Mutating a minibinder against a fabid peptidase S26 protein

The starting design was an 81-residue minibinder with three helices and a short strand, modelled against a peptidase S26 domain-containing protein from fabids, possibly a single domain of it. All structures and effects described here were computed, and none was confirmed by experiment.

Target sequence: MAGLRKLARLKPIVNEALAGTIFVGKLFCGLHVINTYICTATFTYGPSMLPTLNLTGDFVLAERLSTRFGRVGVGDIVLVRSPENPRKVVGKRLIGMEGDSVTYVVDPKNSDWSETVVVPKGHVWIEGDNIYDSRDSRNFGAVPYSLLQGKIFWRIWPPKSFGQLEKRKSNETVL

Starting design: MEEFIEFTLEAARIALKSGNPTLAHRLLAAAIDLYEKVKKQAEEDDDDDDQKVVPVSPETLAMVITAIGLVREHKKRKKKQ

This is the structural model for those sequences.
Amino acid sequence: MAGLRKLARLKPIVNEALAGTIFVGKLFCGLHVINTYICTATFTYGPSMLPTLNLTGDFVLAERLSTRFGRVGVGDIVLVRSPENPRKVVGKRLIGMEGDSVTYVVDPKNSDWSETVVVPKGHVWIEGDNIYDSRDSRNFGAVPYSLLQGKIFWRIWPPKSFGQLEKRKSNETVL
Amino acid sequence: MEEFIEFTLEAARIALKSGNPTLAHRLLAAAIDLYEKVKKQAEEDDDDDDQKVVPVSPETLAMVITAIGLVREHKKRKKKQ
């Protein structure tokens, strides 16, 4: 009888320790599987997505399913292998899909002149949110869809900005 | 990058105060690993007008999430005091 009472008194302690160990194990295993097959975490930095992404860096999640199955849309932030330097992956906003008419300011530092282009089949048009400091489709044209590596959908750090990233649609402005 | 390192140092300090030096070590190791990856990419990158992307290992991601939780919980306890 004494052994049963000792076991009953230990049960809450063992259950809490086991729950904590299981939680940590699930977290690590889940993150590993998700990172490998479904989505990945990245640290992004640079000026071209200001003010949406910080110059000094953000931890974000990117998912691969939307790009793999062709479900990215206008307003999504995508990871793109640079057509000018294939060793680099950069973050830009998807502005146009194949068949869309995209109007862009040719040289925003020097004029208001804009041009309209129809996105070719199998291509997308990408631009940085910071139109004054971004090398994007305004410089090298529409990019093949196959260069898309993923879609950024969630910010983990900084904690003040934790959550879904802004999906900018036409008529939405940052104020 | 410096803001992230300062953040993980605070999380590591909280872990030490809670009696978990192994967790503090893992937090610091994750911050160092990321710093080295960013530094390596900066040495290879000759173009500053892009949004650069550095891949993050599952271990580093787990430590970032843990650090956020530690700091958040620590702040909640200070507000209650």

The binder's strand, residues 52 to 54, paired through its backbone with the target's Phe43 and Tyr45. The helices laid hydrophobic side chains against the target's Phe43, Phe59 and Trp157, while an acidic stretch before the strand formed salt bridges with the target's Lys88 and Lys92. Every mutation was made in the binder, and each candidate was compared with the template, the best design up to that point.

The first candidate, Gln51 to His with Leu61 to Asp, was expected to be a weaker binder. Loop residue Gln51 had hydrogen bonded with the target's Ser48, Met49 and Gly91, and Leu61 in helix 3 had touched the target's Leu31, Ala41 and Leu61. The mutant could not be placed reliably. Putting a charge on a hydrophobic surface may have been costly, as may disturbing the loop's hydrogen bonds.

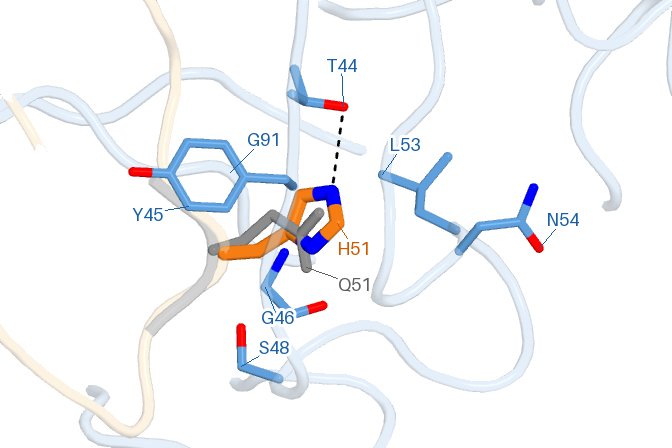
Gln51 to His near the target's Tyr45, Ser48 and Gly91, with the old side chain gray, the new one orange and target residues blue. Here and below, any dashes link polar atoms that lie close in one sampled model; the discussion ignores those that don't recur across predictions.

Leu34 to Phe with Ile68 to Trp was predicted to diminish binding. In helix 2, Phe34 kept the leucine's contacts with the target's Phe43 and Phe59. In helix 3, position 68 left the target's Ile156 and Trp157 for Pro159 and Phe162, and helix 1 lost some packing nearby. The larger rings may have crowded the helices.

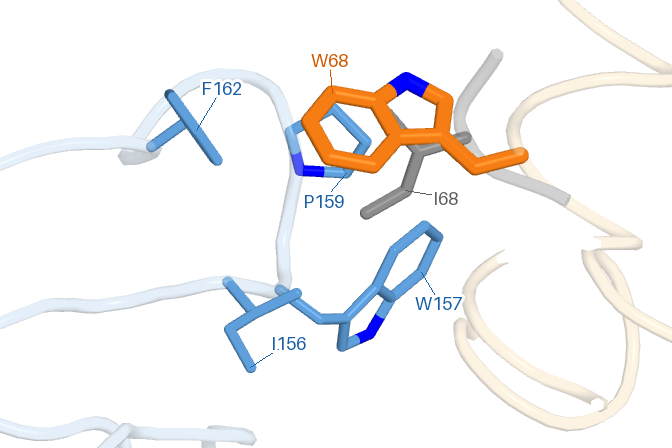
Ile68 to Trp among the target's Ile156, Trp157, Pro159 and Phe162.

Combining Phe4 to Lys and Val53 to Ile gave what was expected to be a much weaker binder. Phe4 in helix 1 had rested on the target's Phe59 and Trp157, and Val53 had sat among the target's Thr42, Leu79, Val89 and Val90. No dependable complex emerged. Lysine is a poor substitute for a ring on an aromatic patch, and isoleucine may have overfilled the valine's site.

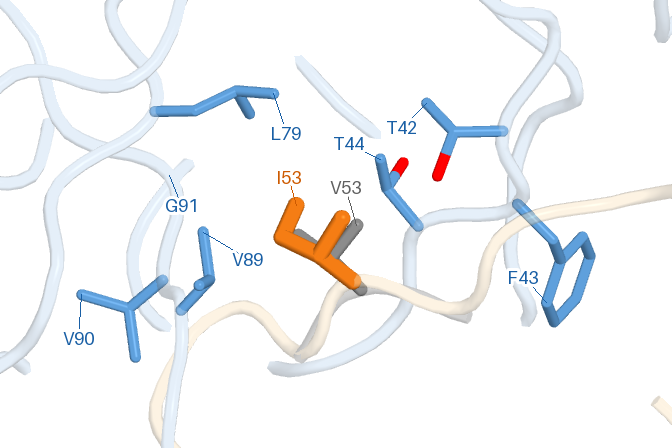
Val53 to Ile beside the target's Thr42, Leu79, Val89 and Val90.

With Glu3 to Lys and Ile65 to Glu, predicted binding diminished. Position 3 in helix 1 still touched the target's Trp157, while position 65 in helix 3 gave up a marginal contact with the target's Leu31. The binder's Pro58 also left the target's His32. These small shifts did not clearly explain the result, and the starting design remained the template.

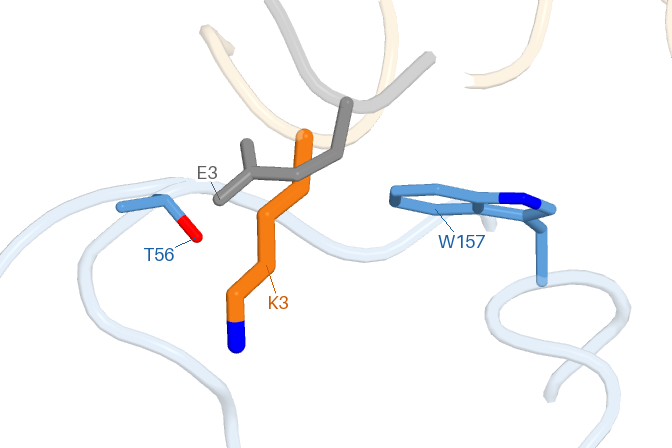
Glu3 to Lys near the target's Thr56 and Trp157.

Phe4 to Tyr with Ala42 to Glu was predicted to boost binding, and this candidate became the template. Tyr4 preserved the aromatic packing on the target's Phe59 and Trp157. In helix 2, Glu42 lay against the target's Tyr45, which alanine had only grazed. The longer reach may have helped, but the two effects were not separated.

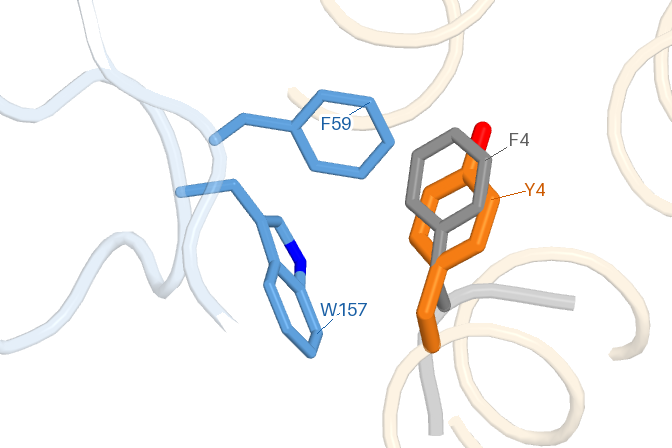
Phe4 to Tyr against the target's Phe59 and Trp157.

Glu3 to Phe with Tyr4 to Phe was expected to make a weaker binder. In this template Glu3 hydrogen bonded to the target's Thr56, whereas Phe3 merely leaned on it. Phe4 kept the same partners as tyrosine, but the binder's Gln41 lost a hydrogen bond to the target's Tyr45. A bulky ring may have been a poor match for the small, polar threonine.

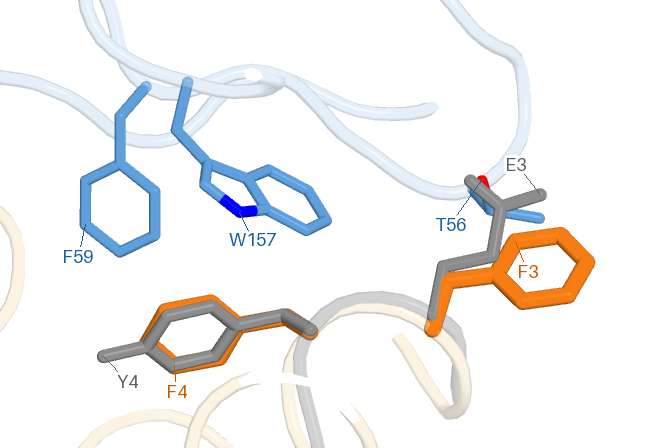
Glu3 to Phe and Tyr4 to Phe, with the target's Thr56, Phe59 and Trp157.

The candidate carrying Glu3 to Pro and Leu34 to Met was expected to be a stronger binder and took over as the template. Pro3 traded the hydrogen bond to the target's Thr56 for packing, and the Gln41 bond was again lost, so neither bond appeared essential. Met34 stayed on the target's Phe43 and Phe59, and the binder's Val64 gained contact with the target's Trp157. Proline suits the start of a helix and flexible methionine adapts to aromatic rings, so either could have improved the fit.

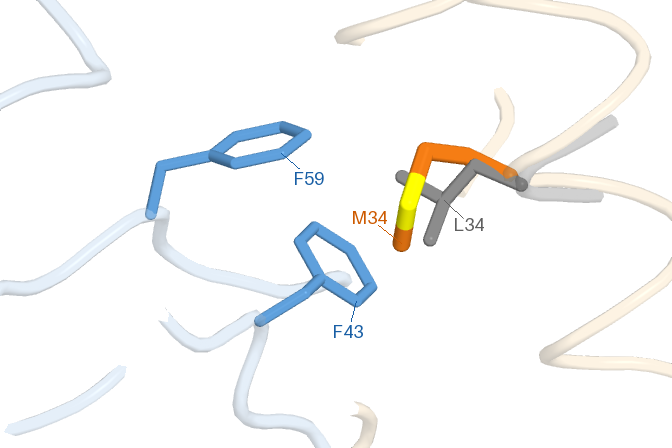
Leu34 to Met against the target's Phe43 and Phe59.

Glu42 to Ala with Gly69 to Ala left predicted binding about the same, and the template was kept. Position 42 largely withdrew from the target's Tyr45, while the binder's Gln41 regained its hydrogen bond there, perhaps compensating. Position 69 in helix 3 had no lasting target contact with either residue.

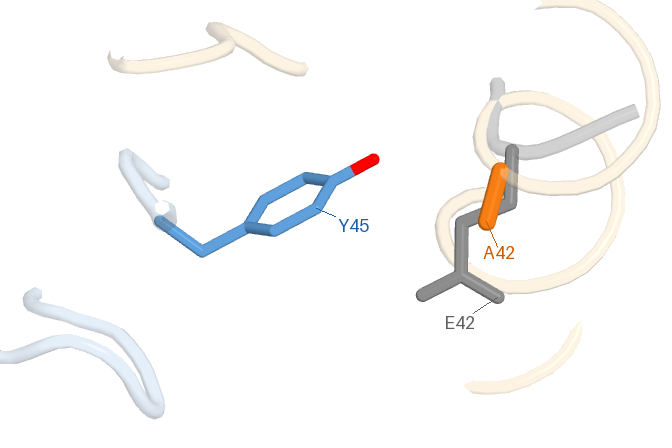
Glu42 to Ala beside the target's Tyr45.

Val38 to Leu with Val53 to Trp was predicted to diminish binding sharply. Val38 in helix 2 had touched the target's Phe43 and Tyr45, and the mutant had no trustworthy placement. Tryptophan was probably too large for the site around the target's Leu79 and Val89. Both enlargements of Val53 had now fared badly, though each came with another mutation.

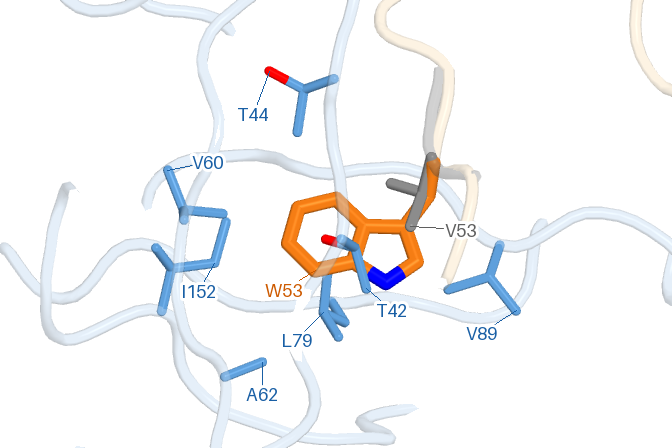
Val53 to Trp among the target's Thr42, Thr44, Leu79 and Val89.

A much weaker binder was expected from Tyr4 to Phe with Val54 to Phe. Position 4 kept its aromatic partners. On the strand, Phe54 retained the backbone pairing with the target's Phe43 and added packing against it. The contacts did not account for so large a drop.

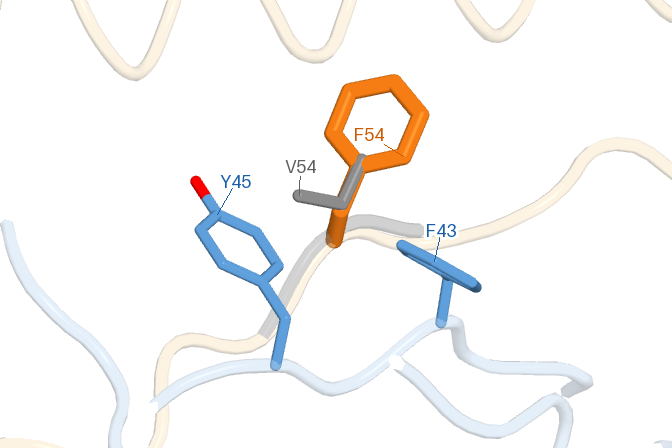
Val54 to Phe near the target's Phe43 and Tyr45.

Met1 to Phe with Asp47 to Glu was predicted to diminish binding greatly. The N-terminal Met1 had touched the target's Phe43 and made a backbone hydrogen bond with Thr56, while loop residue Asp47 had formed a salt bridge with the target's Lys88. The mutant's position was too uncertain to read. Since the charge was preserved, side-chain shape or length at either site may have mattered.

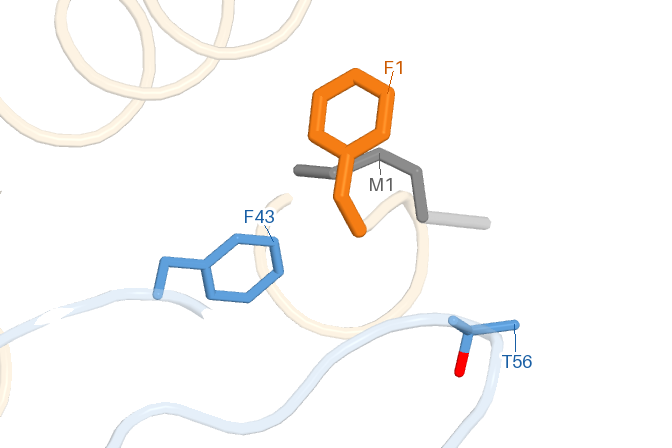
Met1 to Phe near the target's Phe43 and Thr56.

Asp47 to Asn with Gln51 to Phe was expected to yield a far weaker binder. No reliable arrangement was found. Asparagine lacks the charge that had paired with the target's Lys88, and phenylalanine cannot offer a side-chain hydrogen bond like the one Gln51 made to the target's Met49 backbone. Either loss could have unsettled the loop.

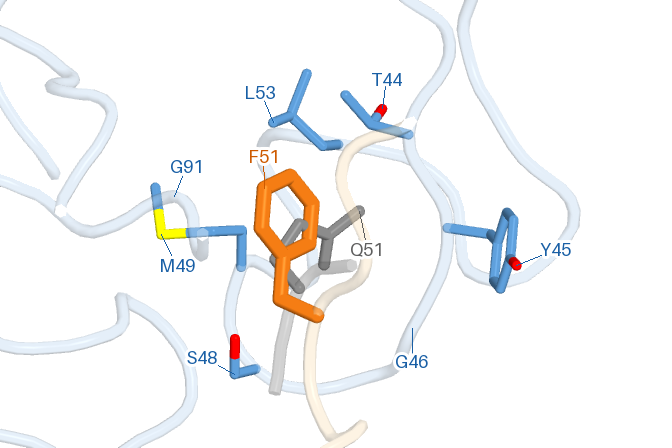
Gln51 to Phe near the target's Tyr45, Ser48, Met49 and Gly91.

Tyr4 to Phe with Glu42 to Gln made essentially no difference to predicted binding, so the template stood. Both positions kept their partners. The binder's Gln41 recovered its bond to the target's Tyr45, and its Val64 left the target's Trp157. Neither the hydroxyl at 4 nor the charge at 42 seemed necessary, which pointed to Phe3 and Phe54 as the likelier causes of the earlier drops involving Phe4.

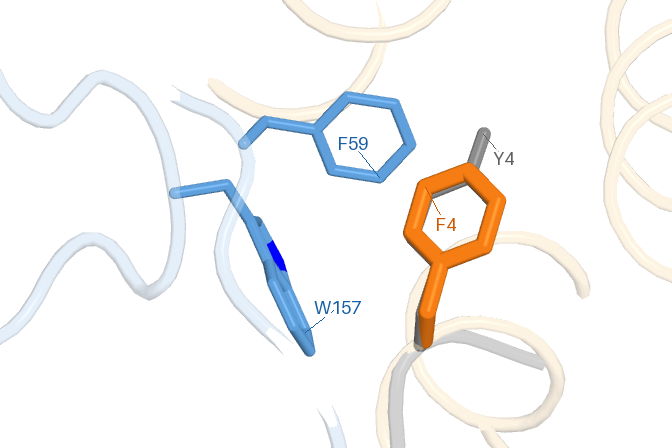
Tyr4 to Phe against the target's Phe59 and Trp157.

For Asp49 to Ser with Ile68 to Tyr, predicted binding diminished steeply. In the loop, Ser49 replaced a like-charge approach to the target's Asp133 with a hydrogen bond, but lost packing on Ser134 and Arg135 and a backbone bond to the latter. Tyr68 kept the target's Trp157 while losing Ile156 and Pro159, and the binder's Pro3, Phe7 and Met34 each shed packing. As with tryptophan, a large ring at 68 may have displaced the helices.

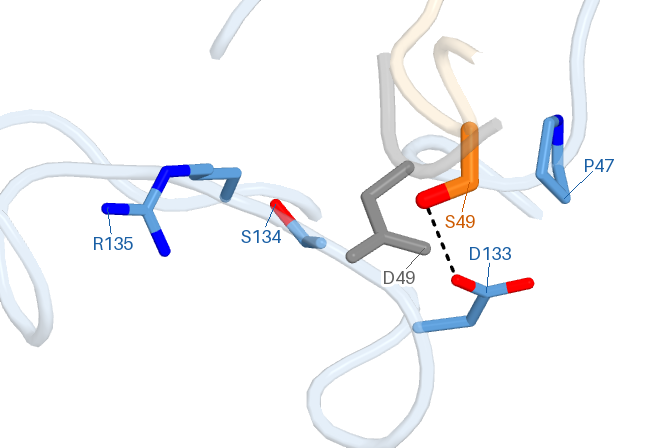
Asp49 to Ser near the target's Asp133, Ser134 and Arg135.

The pairing of Pro3 to Phe and Leu61 to Tyr was expected to be a much weaker binder. Pro3 had rested on the target's Thr56 and Leu61 on the target's Ala41, and the mutant could not be positioned with confidence. Both sites may have lacked room for an aromatic ring.

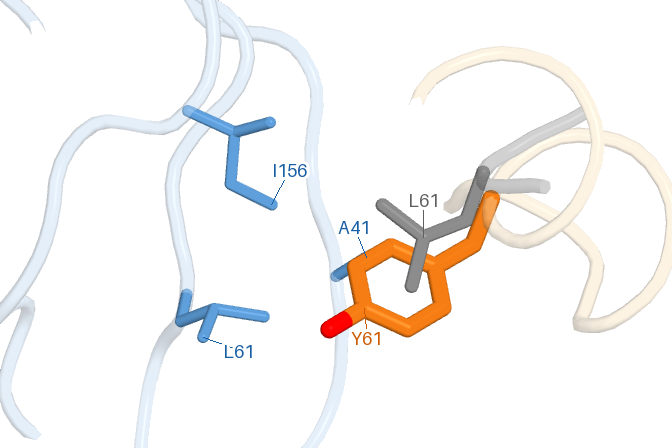
Leu61 to Tyr near the target's Ala41, Leu61 and Ile156.

Gln51 to Asp with Lys52 to His was predicted to boost binding, and this candidate became the template. Asp51 gave up the glutamine's contacts around the target's Met49 and Gly91. It hydrogen bonded to the target's Ser48 side chain and backbone, formed a salt bridge with Lys92, and bonded through its own backbone to Lys88. His52 kept the strand pairing and packing with the target's Tyr45. The binder's Glu42 gained a hydrogen bond to that tyrosine, and Asp45 and Asp47 gained bonds to the target's Asn85. Asp45 lost its salt bridge, and Asp49 lost both its backbone bond to the target's Arg135 and its unfavorable approach to Asp133. The rearranged loop probably matched the nearby lysines better, although neither mutation was tried alone.

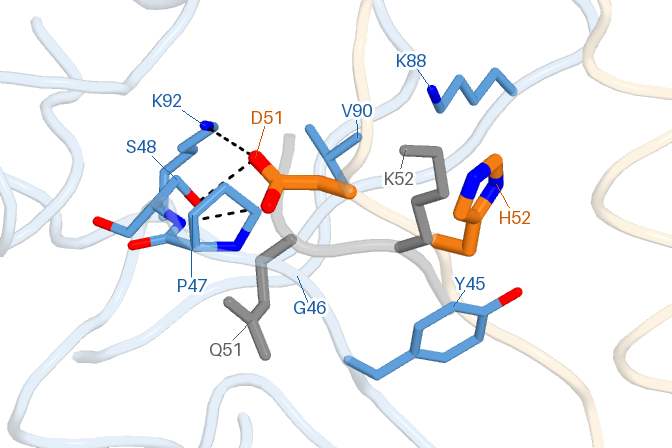
Gln51 to Asp and Lys52 to His, with the target's Tyr45, Ser48, Lys88 and Lys92.

This was the best design overall, expected to be a far stronger binder than the start, with a confidently modelled interface. It carried Glu3 to Pro, Phe4 to Tyr, Leu34 to Met, Ala42 to Glu, Gln51 to Asp and Lys52 to His.

Final design: MEPYIEFTLEAARIALKSGNPTLAHRLLAAAIDMYEKVKKQEEEDDDDDDDHVVPVSPETLAMVITAIGLVREHKKRKKKQ

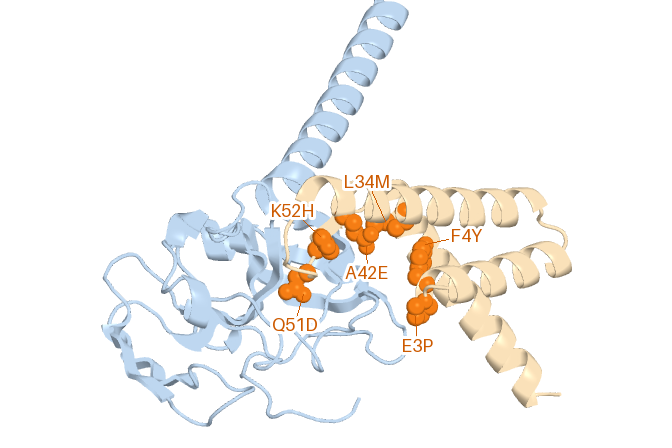
The final complex, with the target pale blue, the binder pale orange and side chains that differ from the start as orange spheres.

For this target, the predictions favor a binder strand at 52 to 54 paired with the target's Phe43 and Tyr45, with compact valines at 53 and 54 and another at 56 against the target's Ala41. The target's Phe43, Phe59 and Trp157 surface suits aromatics at binder positions 4 and 7, methionine at 34, and aliphatic side chains at 38, 61, 64 and 68. Proline fits at 3, and position 42 is tolerant. The target's Ser48, Lys88 and Lys92 favor short acidic side chains at binder positions 47, 49 and 51. With the caveat that mutations always came in pairs, the predictions argue against enlarging Val53, placing charges at 4 or 61, removing the loop's acids, and introducing bulky aromatics at 1, 3, 51, 54, 61 or 68.